Student: The target is the flagellar protein FliT from Bacillaceae: MSSIQDLLLCNGDLLQMLRKGLPEDEKREAYLADINKLLDKRNTVLMNVDFSDGSVQQQKEQLIREDAEIRKLMADQQNTIKEDIKRLKAQRQKKRQYANPYQSLAQQDGIFYDKRK

The starting nanobody, numbered sequentially along its chain, is: EVQLVESGGGVVQPGGSLRLSCAASGFNIFFMTLYWYRQAAGIERELIASIDDLGRTNYVDSVKGRFTISRDNSENTMYLQMNSLRAEDTGLYYCAARPGIPRFGGDTTYEYWGQGTLVTVSS

Here is the predicted structure of the unmutated complex.
């Protein structure tokens, strides 16, 4: 049983969800959790794929295209979420002129910032 | 077993060059984002360069124009070409690998690290 087929299935599931786009705010949390769960599965499968087998060269090309699309769709959605949070933060700050009681929400670096540092 | 192994470190004079290698075994780098970190004595490990699975690169300001990260997926190896070396470049250089697509809301929980290769820039 080849783990490259498992990887193709994971990519298919990811793309099916991502191509539908971000759902409405009340459904968004479950959607993000489901995407992250599929990514965790994909990352586990990746560790077991043997790309040295020459018979999988055509699947490599498909996987490259799928990887690029997944990255693009996620980046676009991540930017949308980041912009939505900025708008909500700005609205809440205009209603308060002292301390920011939502400081923990405004400091969620791990959710919406570049993590390469 | 999964390993990243750095090589190419050594002693070099200021203005000199070194080429570091990071060879992966037990997994394929094809869909990984790859990183070089360095650690000088007494300070925290710092990210200095990265290259994603699409070949896009990033560098910290202190190494831009002097260091070049690259990858060779057919050799399962990443490289760091270091030119115009300075005394402050002295340190342990580590490679790291993570899946190329980060999770929403956080860093991936999967990362692999090498053991480091020492670079000493001294006159």
């Amino acid at each position: 049983m080849s783990s490259i087929q498992d990887l193709l299935l994971c990519n298919g599931d990811l793309l099916q969800m991502l191509r539908k786009g971000l759902p409405e705010d009340e459904k968004r949390e479950a959607y993000l959790a489901d995407i992250n769960k599929l990514l965790d599965k994909r990352n586990t499968v990746l560790m077991n794929v043997d790309f040295s087998d020459g018979s999988v060269q055509q699947q490599k090309e498909q996987l490259i295209r799928e990887d690029a699309e997944i990255r693009k769709l996620m980046a676009d959605q991540q930017n949308t979420i980041k912009e939505d949070i900025k708008r909500l933060k700005a609205q809440r700050q205009k209603k308060r002129q002292y301390a920011n009681p939502y400081q923990s929400l405004a400091q969620q670096d791990g959710i919406f910032y570049d993590k390469r540092k | 077993e999964v390993q990243l192994v750095e090589s190419g470190g050594g002693v070099v004079q200021p203005g000199g060059s070194l080429r570091l290698s990071c060879a992966a075994s037990g997994f394929n780098i094809f869909f990984m984002t790859l990183y070089w970190y360095r650690q000088a004595a007494g300070i925290e490990r710092e990210l200095i360069a990265s290259i994603d699975d699409l070949g896009r690169t990033n560098y910290v300001d202190s190494v831009k124009g002097r260091f070049t990260i690259s990858r060779d997926n057919s050799e399962n190896t990443m490289y760091l070409q270091m030119n115009s070396l300075r005394a402050e470049d002295t340190g342990l250089y580590y490679c790291a690998a993570r899946p190329g697509i980060p999770r929403f809301g956080g860093d991936t929980t999967y990362e692999y690290w090498g053991q480091g290769t020492l670079v000493t820039v001294s006159s």

Tutor: All structures and binding effects here are predictions, so experiments might show something different.

Student: The first trial makes G105T, D107E and Y110K in the binder's CDR3. Gly105 grazes target Gln78, Tyr110 grazes target Asn43, and Asp107 has no steady partner. What happens?

Tutor: Predicted binding is about the same, so the starting design stays. Thr105 brushes target Asn36 and Ile111, while Glu107 and Lys110 make no lasting contact, suggesting that these positions contribute little.

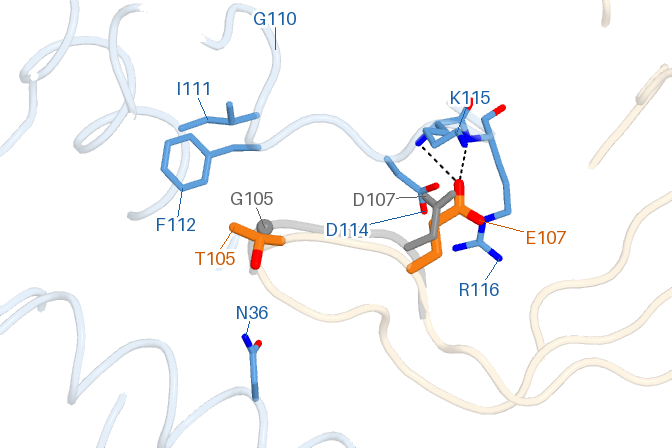
G105T and D107E near target Asn36, Ile111 and Lys115, with old side chains gray, new ones orange and target residues blue. Each close-up shows one of several predicted models, with close polar atoms joined by dashes; the discussion ignores those that don't recur across predictions.

Student: What about F31R with D107I? In CDR1, Phe31 rests against target Leu46, Phe51, Leu63, Ile64 and Asp67, while binder Asp107 is unengaged.

Tutor: This variant is predicted to bind much more weakly, and it cannot be placed reliably on the target. A charge in that largely hydrophobic patch is the likely problem, though the mutations are not separated.

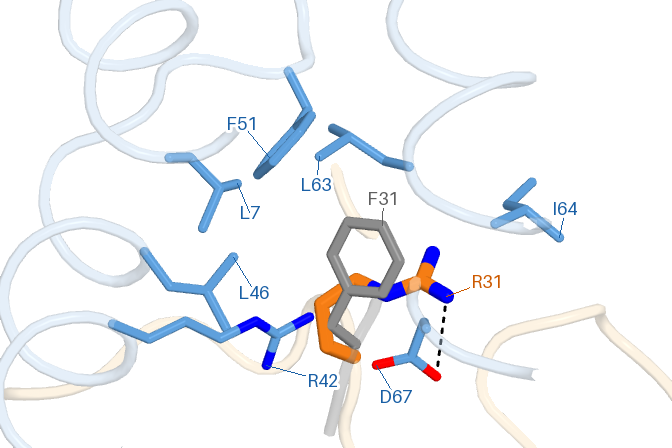
F31R among target Leu46, Phe51, Leu63, Ile64 and Asp67.

Student: In CDR2, Asp53 forms a salt bridge with target Arg71 but sits near the target's negative Asp67. What does D53N do?

Tutor: It leaves predicted binding essentially unchanged and is not kept. Asn53 hydrogen-bonds to both residues, so relief from repulsion may offset the lost salt bridge.

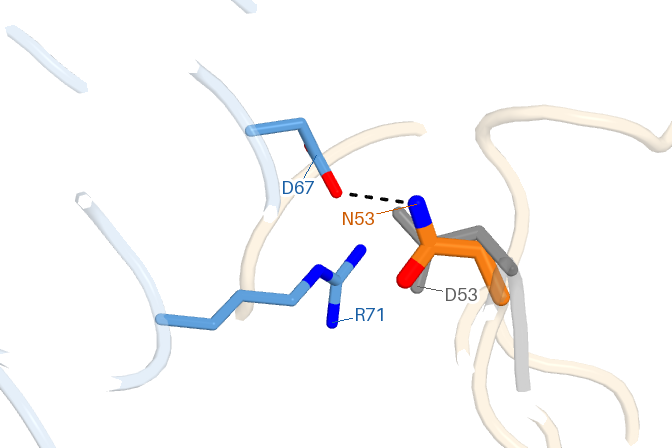
D53N beside target Asp67 and Arg71.

Student: Next come F30M and F104R. Phe30 in CDR1 touches target Lys60 and Ile64. Phe104 in CDR3 lies against target Leu32, Ile35, Met74, Gln77 and Gln78, with a backbone hydrogen bond to Asn36.

Tutor: The pair is predicted to bind far more weakly, with no dependable bound structure. Arginine probably suits the greasy surroundings of Phe104 poorly, but losing either ring could matter.

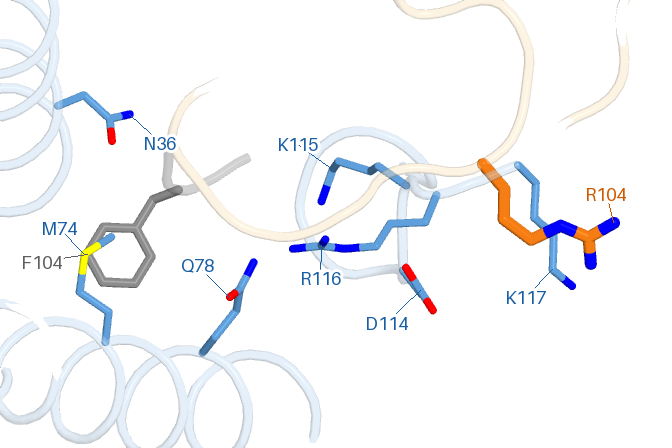
F104R, laid onto the earlier design's pose, near target Asn36, Met74 and Gln78.

Student: And R56E with G105E? Arg56 in CDR2 is near the target's similarly charged Arg71, and Gly105 skims target Gln78.

Tutor: No real change is predicted, so the starting design remains. Glu56 finds no steady partner and Glu105 only skims target Gln78, so neither charge seems placed to help.

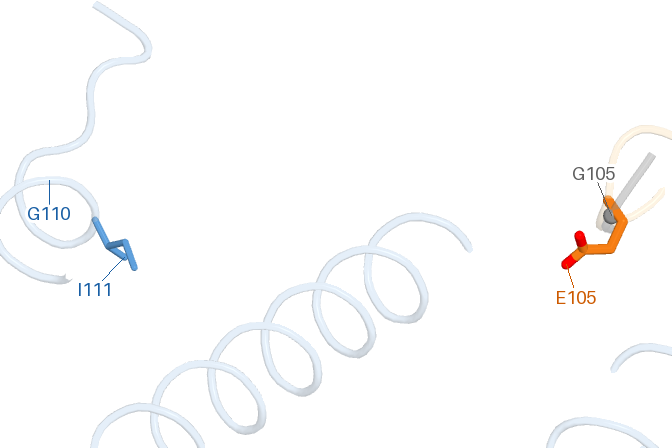
G105E near target Gly110 and Ile111.

Student: What about F31L alone, replacing the ring against target Leu46, Phe51, Leu63, Ile64 and Asp67?

Tutor: It is predicted to bind more tightly and becomes the best design so far. Leu31 keeps those contacts except Phe51. Binder Phe30, Met32 and Ile101 gain target Leu63, Met47 and Arg42, respectively, so a smaller hydrophobic side chain may let its neighbors settle closer.

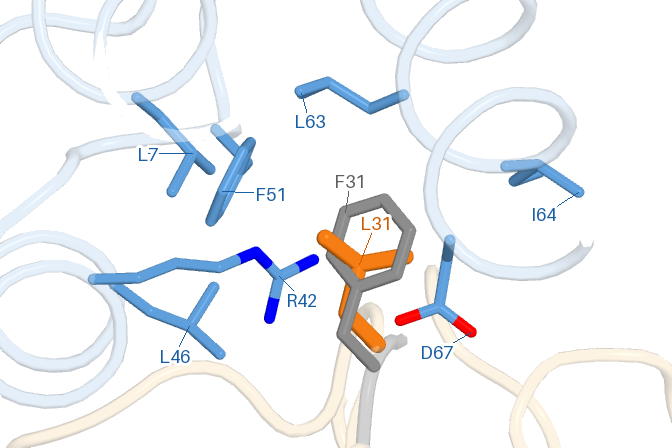
F31L among target Leu46, Phe51, Leu63, Ile64 and Asp67.

Student: Onto that go F104L and T108R. Phe104 fills the patch around target Leu32, Ile35 and Met74, while Thr108 in CDR3 has no stable contact.

Tutor: The result is predicted to bind more weakly and is dropped. Leu104 retains the patch and Arg108 forms a salt bridge with target Asp114, but the binder shifts. Its Met32, Pro99 and Ile101 lose target Met47, Asn43 and Asp67, respectively, which may outweigh that bridge and some new backbone hydrogen bonds.

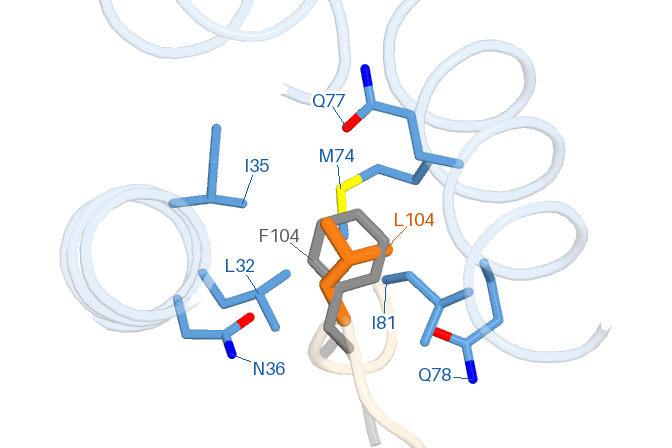
F104L among target Leu32, Ile35, Met74 and Ile81.

Student: What if that same Phe104 changes alone, through F104I?

Tutor: This design is predicted to bind more weakly than the best so far. Ile104 holds target Leu32, Met74 and the backbone bond to Asn36, but loses Ile35, Gln77 and Gln78. It probably fills the patch less fully in this design.

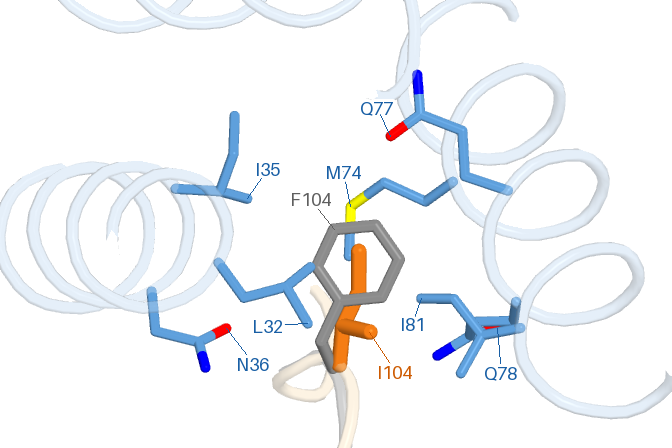
F104I among target Leu32, Ile35, Asn36 and Met74.

Student: How about L54K with G105E? Leu54 in CDR2 lightly touches target Ile64 and Ala68, and binder Gly105 now has no regular partner.

Tutor: With both, the nanobody is predicted to bind more weakly, so neither stays. Lys54 lies against target Ile64 and Ala68, while Glu105 remains free. Binder Asp53 loses its salt bridge to target Arg71, and packing on target Met47 and Asn43 is reduced, which may explain the decline.

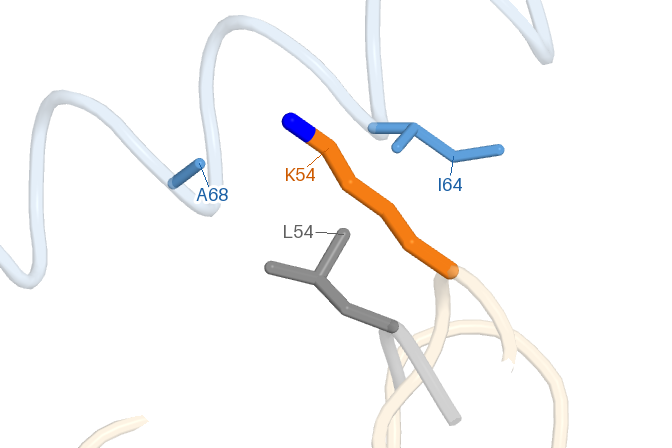
L54K beside target Ile64 and Ala68.

Student: The next trial combines N28S, T33D and D53S. In CDR1, Asn28 touches target Phe51 and Thr33 just reaches target Arg71. Asp53 still pairs with that arginine, close to target Asp67.

Tutor: This combination is predicted to bind more tightly, making it the best design so far. Ser28 keeps target Phe51, Asp33 forms a salt bridge with target Arg71, and Ser53 hydrogen-bonds to target Asp67 and Arg71. Moving the negative charge plausibly preserves attraction while easing repulsion, though no single mutation can take the credit.

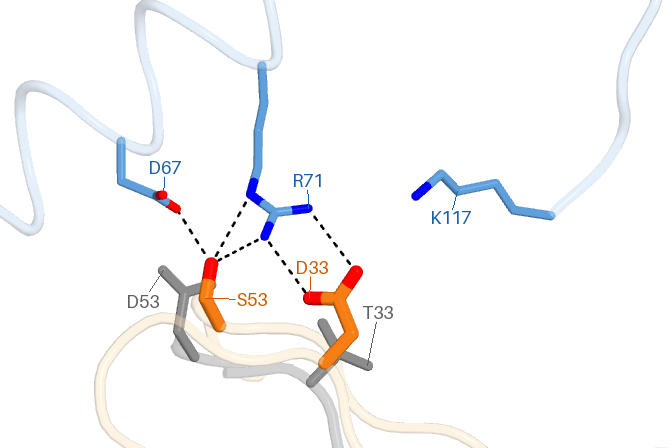
D53S and T33D near target Asp67 and Arg71.

Student: What does F104I do in this new background, where Phe104 contacts target Leu32, Ile35, Asn36, Met74 and Gln78?

Tutor: Here it is predicted to bind about as tightly, and phenylalanine stays. Ile104 again loses target Ile35 but now keeps Gln78. The cost of this mutation apparently depends on the rest of the binder.

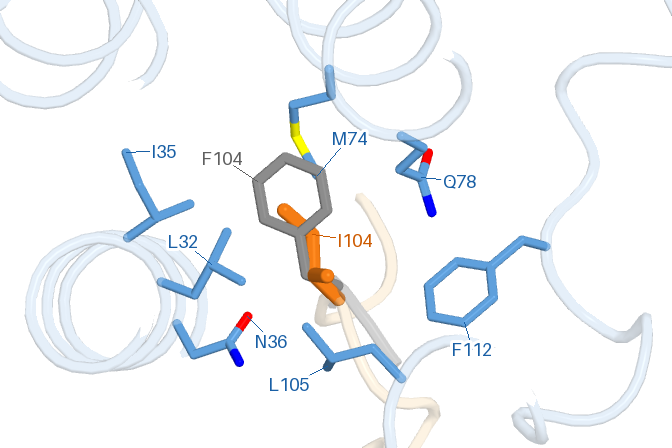
F104I among target Leu32, Ile35, Met74 and Gln78.

Student: And L31Q with L54F? Leu31 sits against target Leu46, Leu63, Ile64 and Asp67, and Leu54 against target Ala68.

Tutor: That variant is predicted to bind more weakly, so both leucines remain. Gln31 hydrogen-bonds to target Arg42 but gives up Ile64 and Asp67, while Phe54 spreads over target Ile64, Asp67, Ala68 and Arg71. A polar group in the hydrophobic patch may cost more than the added contacts return.

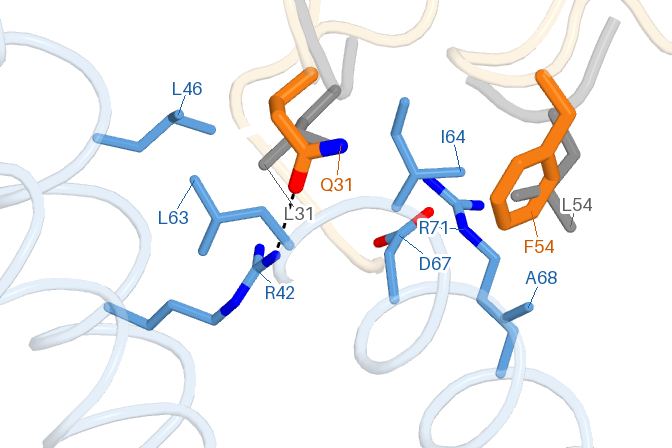
L31Q and L54F near target Arg42, Leu46, Ile64 and Ala68.

Student: Then L54V with D107E? Leu54 touches target Ala68, and Asp107 now has a salt bridge to target Lys115.

Tutor: Predicted binding hardly moves, and neither is adopted. Val54 only brushes target Ile64 and Ala68, and Glu107 loses the bridge, suggesting that both original contacts are dispensable.

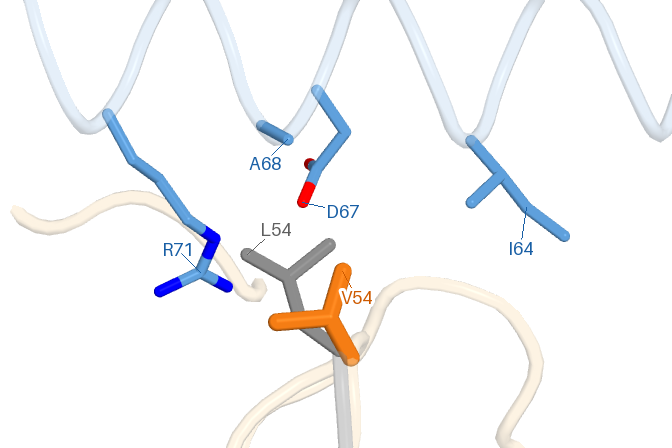
L54V near target Ile64 and Ala68.

Student: What about M32Q in CDR1 with P99V in CDR3? Both old residues lean on target Met47.

Tutor: Together they give a nanobody predicted to bind more tightly, now the best design so far. Gln32 meets target Leu46, Val99 covers target Asn43 and Met47, and binder Gly100 regains a backbone hydrogen bond to target Arg71. Replacing proline may let the loop seat better, although either mutation could be responsible.

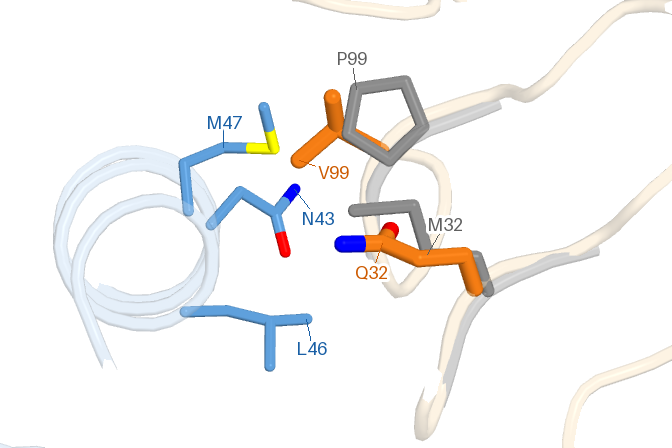
P99V and M32Q beside target Asn43, Leu46 and Met47.

Student: How does L31N fare, with Leu31 still against target Leu46, Leu63, Ile64 and Asp67?

Tutor: It is predicted to bind more weakly, so leucine stays. Asn31 hydrogen-bonds to target Asp67 but leaves the hydrophobic residues, and binder Gln32, Ser53 and Val99 also lose contacts. This lone mutation supports the idea that the site favors a nonpolar side chain.

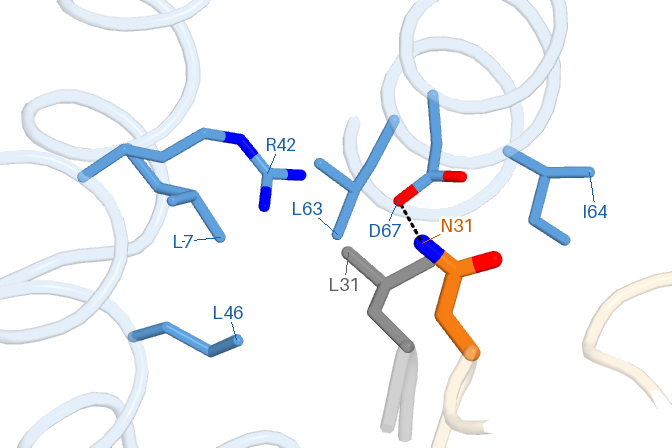
L31N among target Leu46, Leu63, Ile64 and Asp67.

Student: Consider S53K, R56W and R103Y. Ser53 hydrogen-bonds to target Asp67 and Arg71, and binder Arg56 grazes that arginine. Arg103 in CDR3 touches target Asn36 and forms a salt bridge with target Asp40.

Tutor: The trio is predicted to bind more weakly and is set aside. Lys53 pairs with target Asp67 but brings positive charge near Arg71, which loses its bridge to binder Asp33. Trp56 finds no steady contact, and Tyr103 meets target Asn36 and Leu39 while trading the Asp40 bridge for a hydrogen bond. Disrupted charge pairing is a plausible cause.

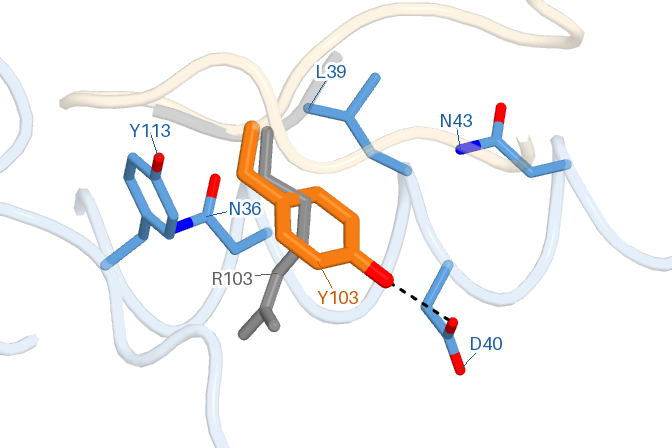
R103Y near target Asn36, Leu39 and Asp40.

Student: And F104Y with Y112R, both in CDR3? Phe104 currently lies against target Leu32, Ile35, Met74 and Gln77, and Tyr112 against target Met47.

Tutor: This pair is predicted to bind more weakly and is not kept. Tyr104 adds hydrogen bonds to target Gln77 and the backbone of Met74, but Arg112 scarcely reaches target Met47, which binder Phe27 also loses. Reduced packing there, or the cost of burying a hydroxyl, could be responsible.

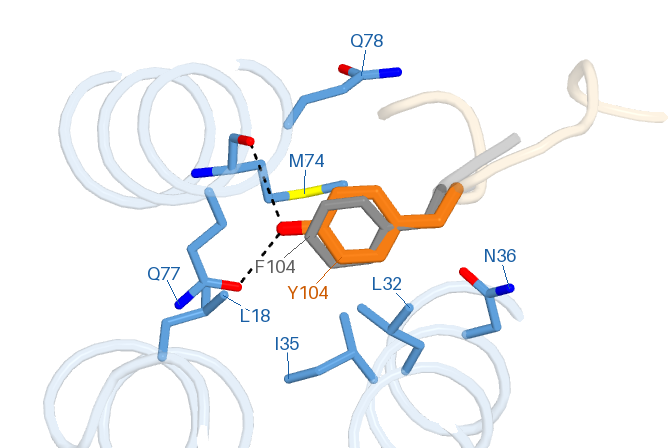
F104Y among target Leu32, Ile35, Met74 and Gln77.

Student: Which design is best overall?

Tutor: The one carrying N28S, F31L, M32Q, T33D, D53S and P99V, which has a confidently modelled interface and is predicted to bind far more tightly than the start: EVQLVESGGGVVQPGGSLRLSCAASGFSIFLQDLYWYRQAAGIERELIASIDSLGRTNYVDSVKGRFTISRDNSENTMYLQMNSLRAEDTGLYYCAARVGIPRFGGDTTYEYWGQGTLVTVSS

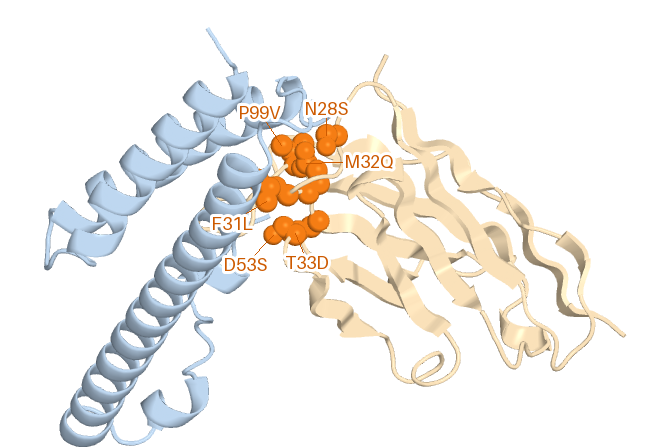
The whole final complex, with the target pale blue, the binder pale orange and side chains that differ from the start as orange spheres.

Student: What does this target want from a binder?

Tutor: The predictions favor hydrophobic packing along its helices. Binder Phe30 and Leu31 cover the patch around target Leu63 and Ile64, with leucine preferred at 31 over phenylalanine or polar residues. Binder Ile101, never varied, lies against target Leu39, Ile70 and Met74. Phe104 covers target Leu32, Ile35 and Met74, and no replacement improves on it. Binder Phe27, Val99 and Tyr112 gather around target Met47, with Gln32 on target Leu46.

Among the polar contacts, they favor binder Asp33 facing target Arg71, a small neutral hydrogen-bonding residue at 53 beside target Asp67 and Arg71, and binder Arg103 paired with target Asp40. They argue against positive charge at binder positions 31, 53, 54, 104 and 112, although that evidence comes from combined mutations. Changes at the loosely engaged binder positions 56, 105, 107 and 110 bring no predicted gain.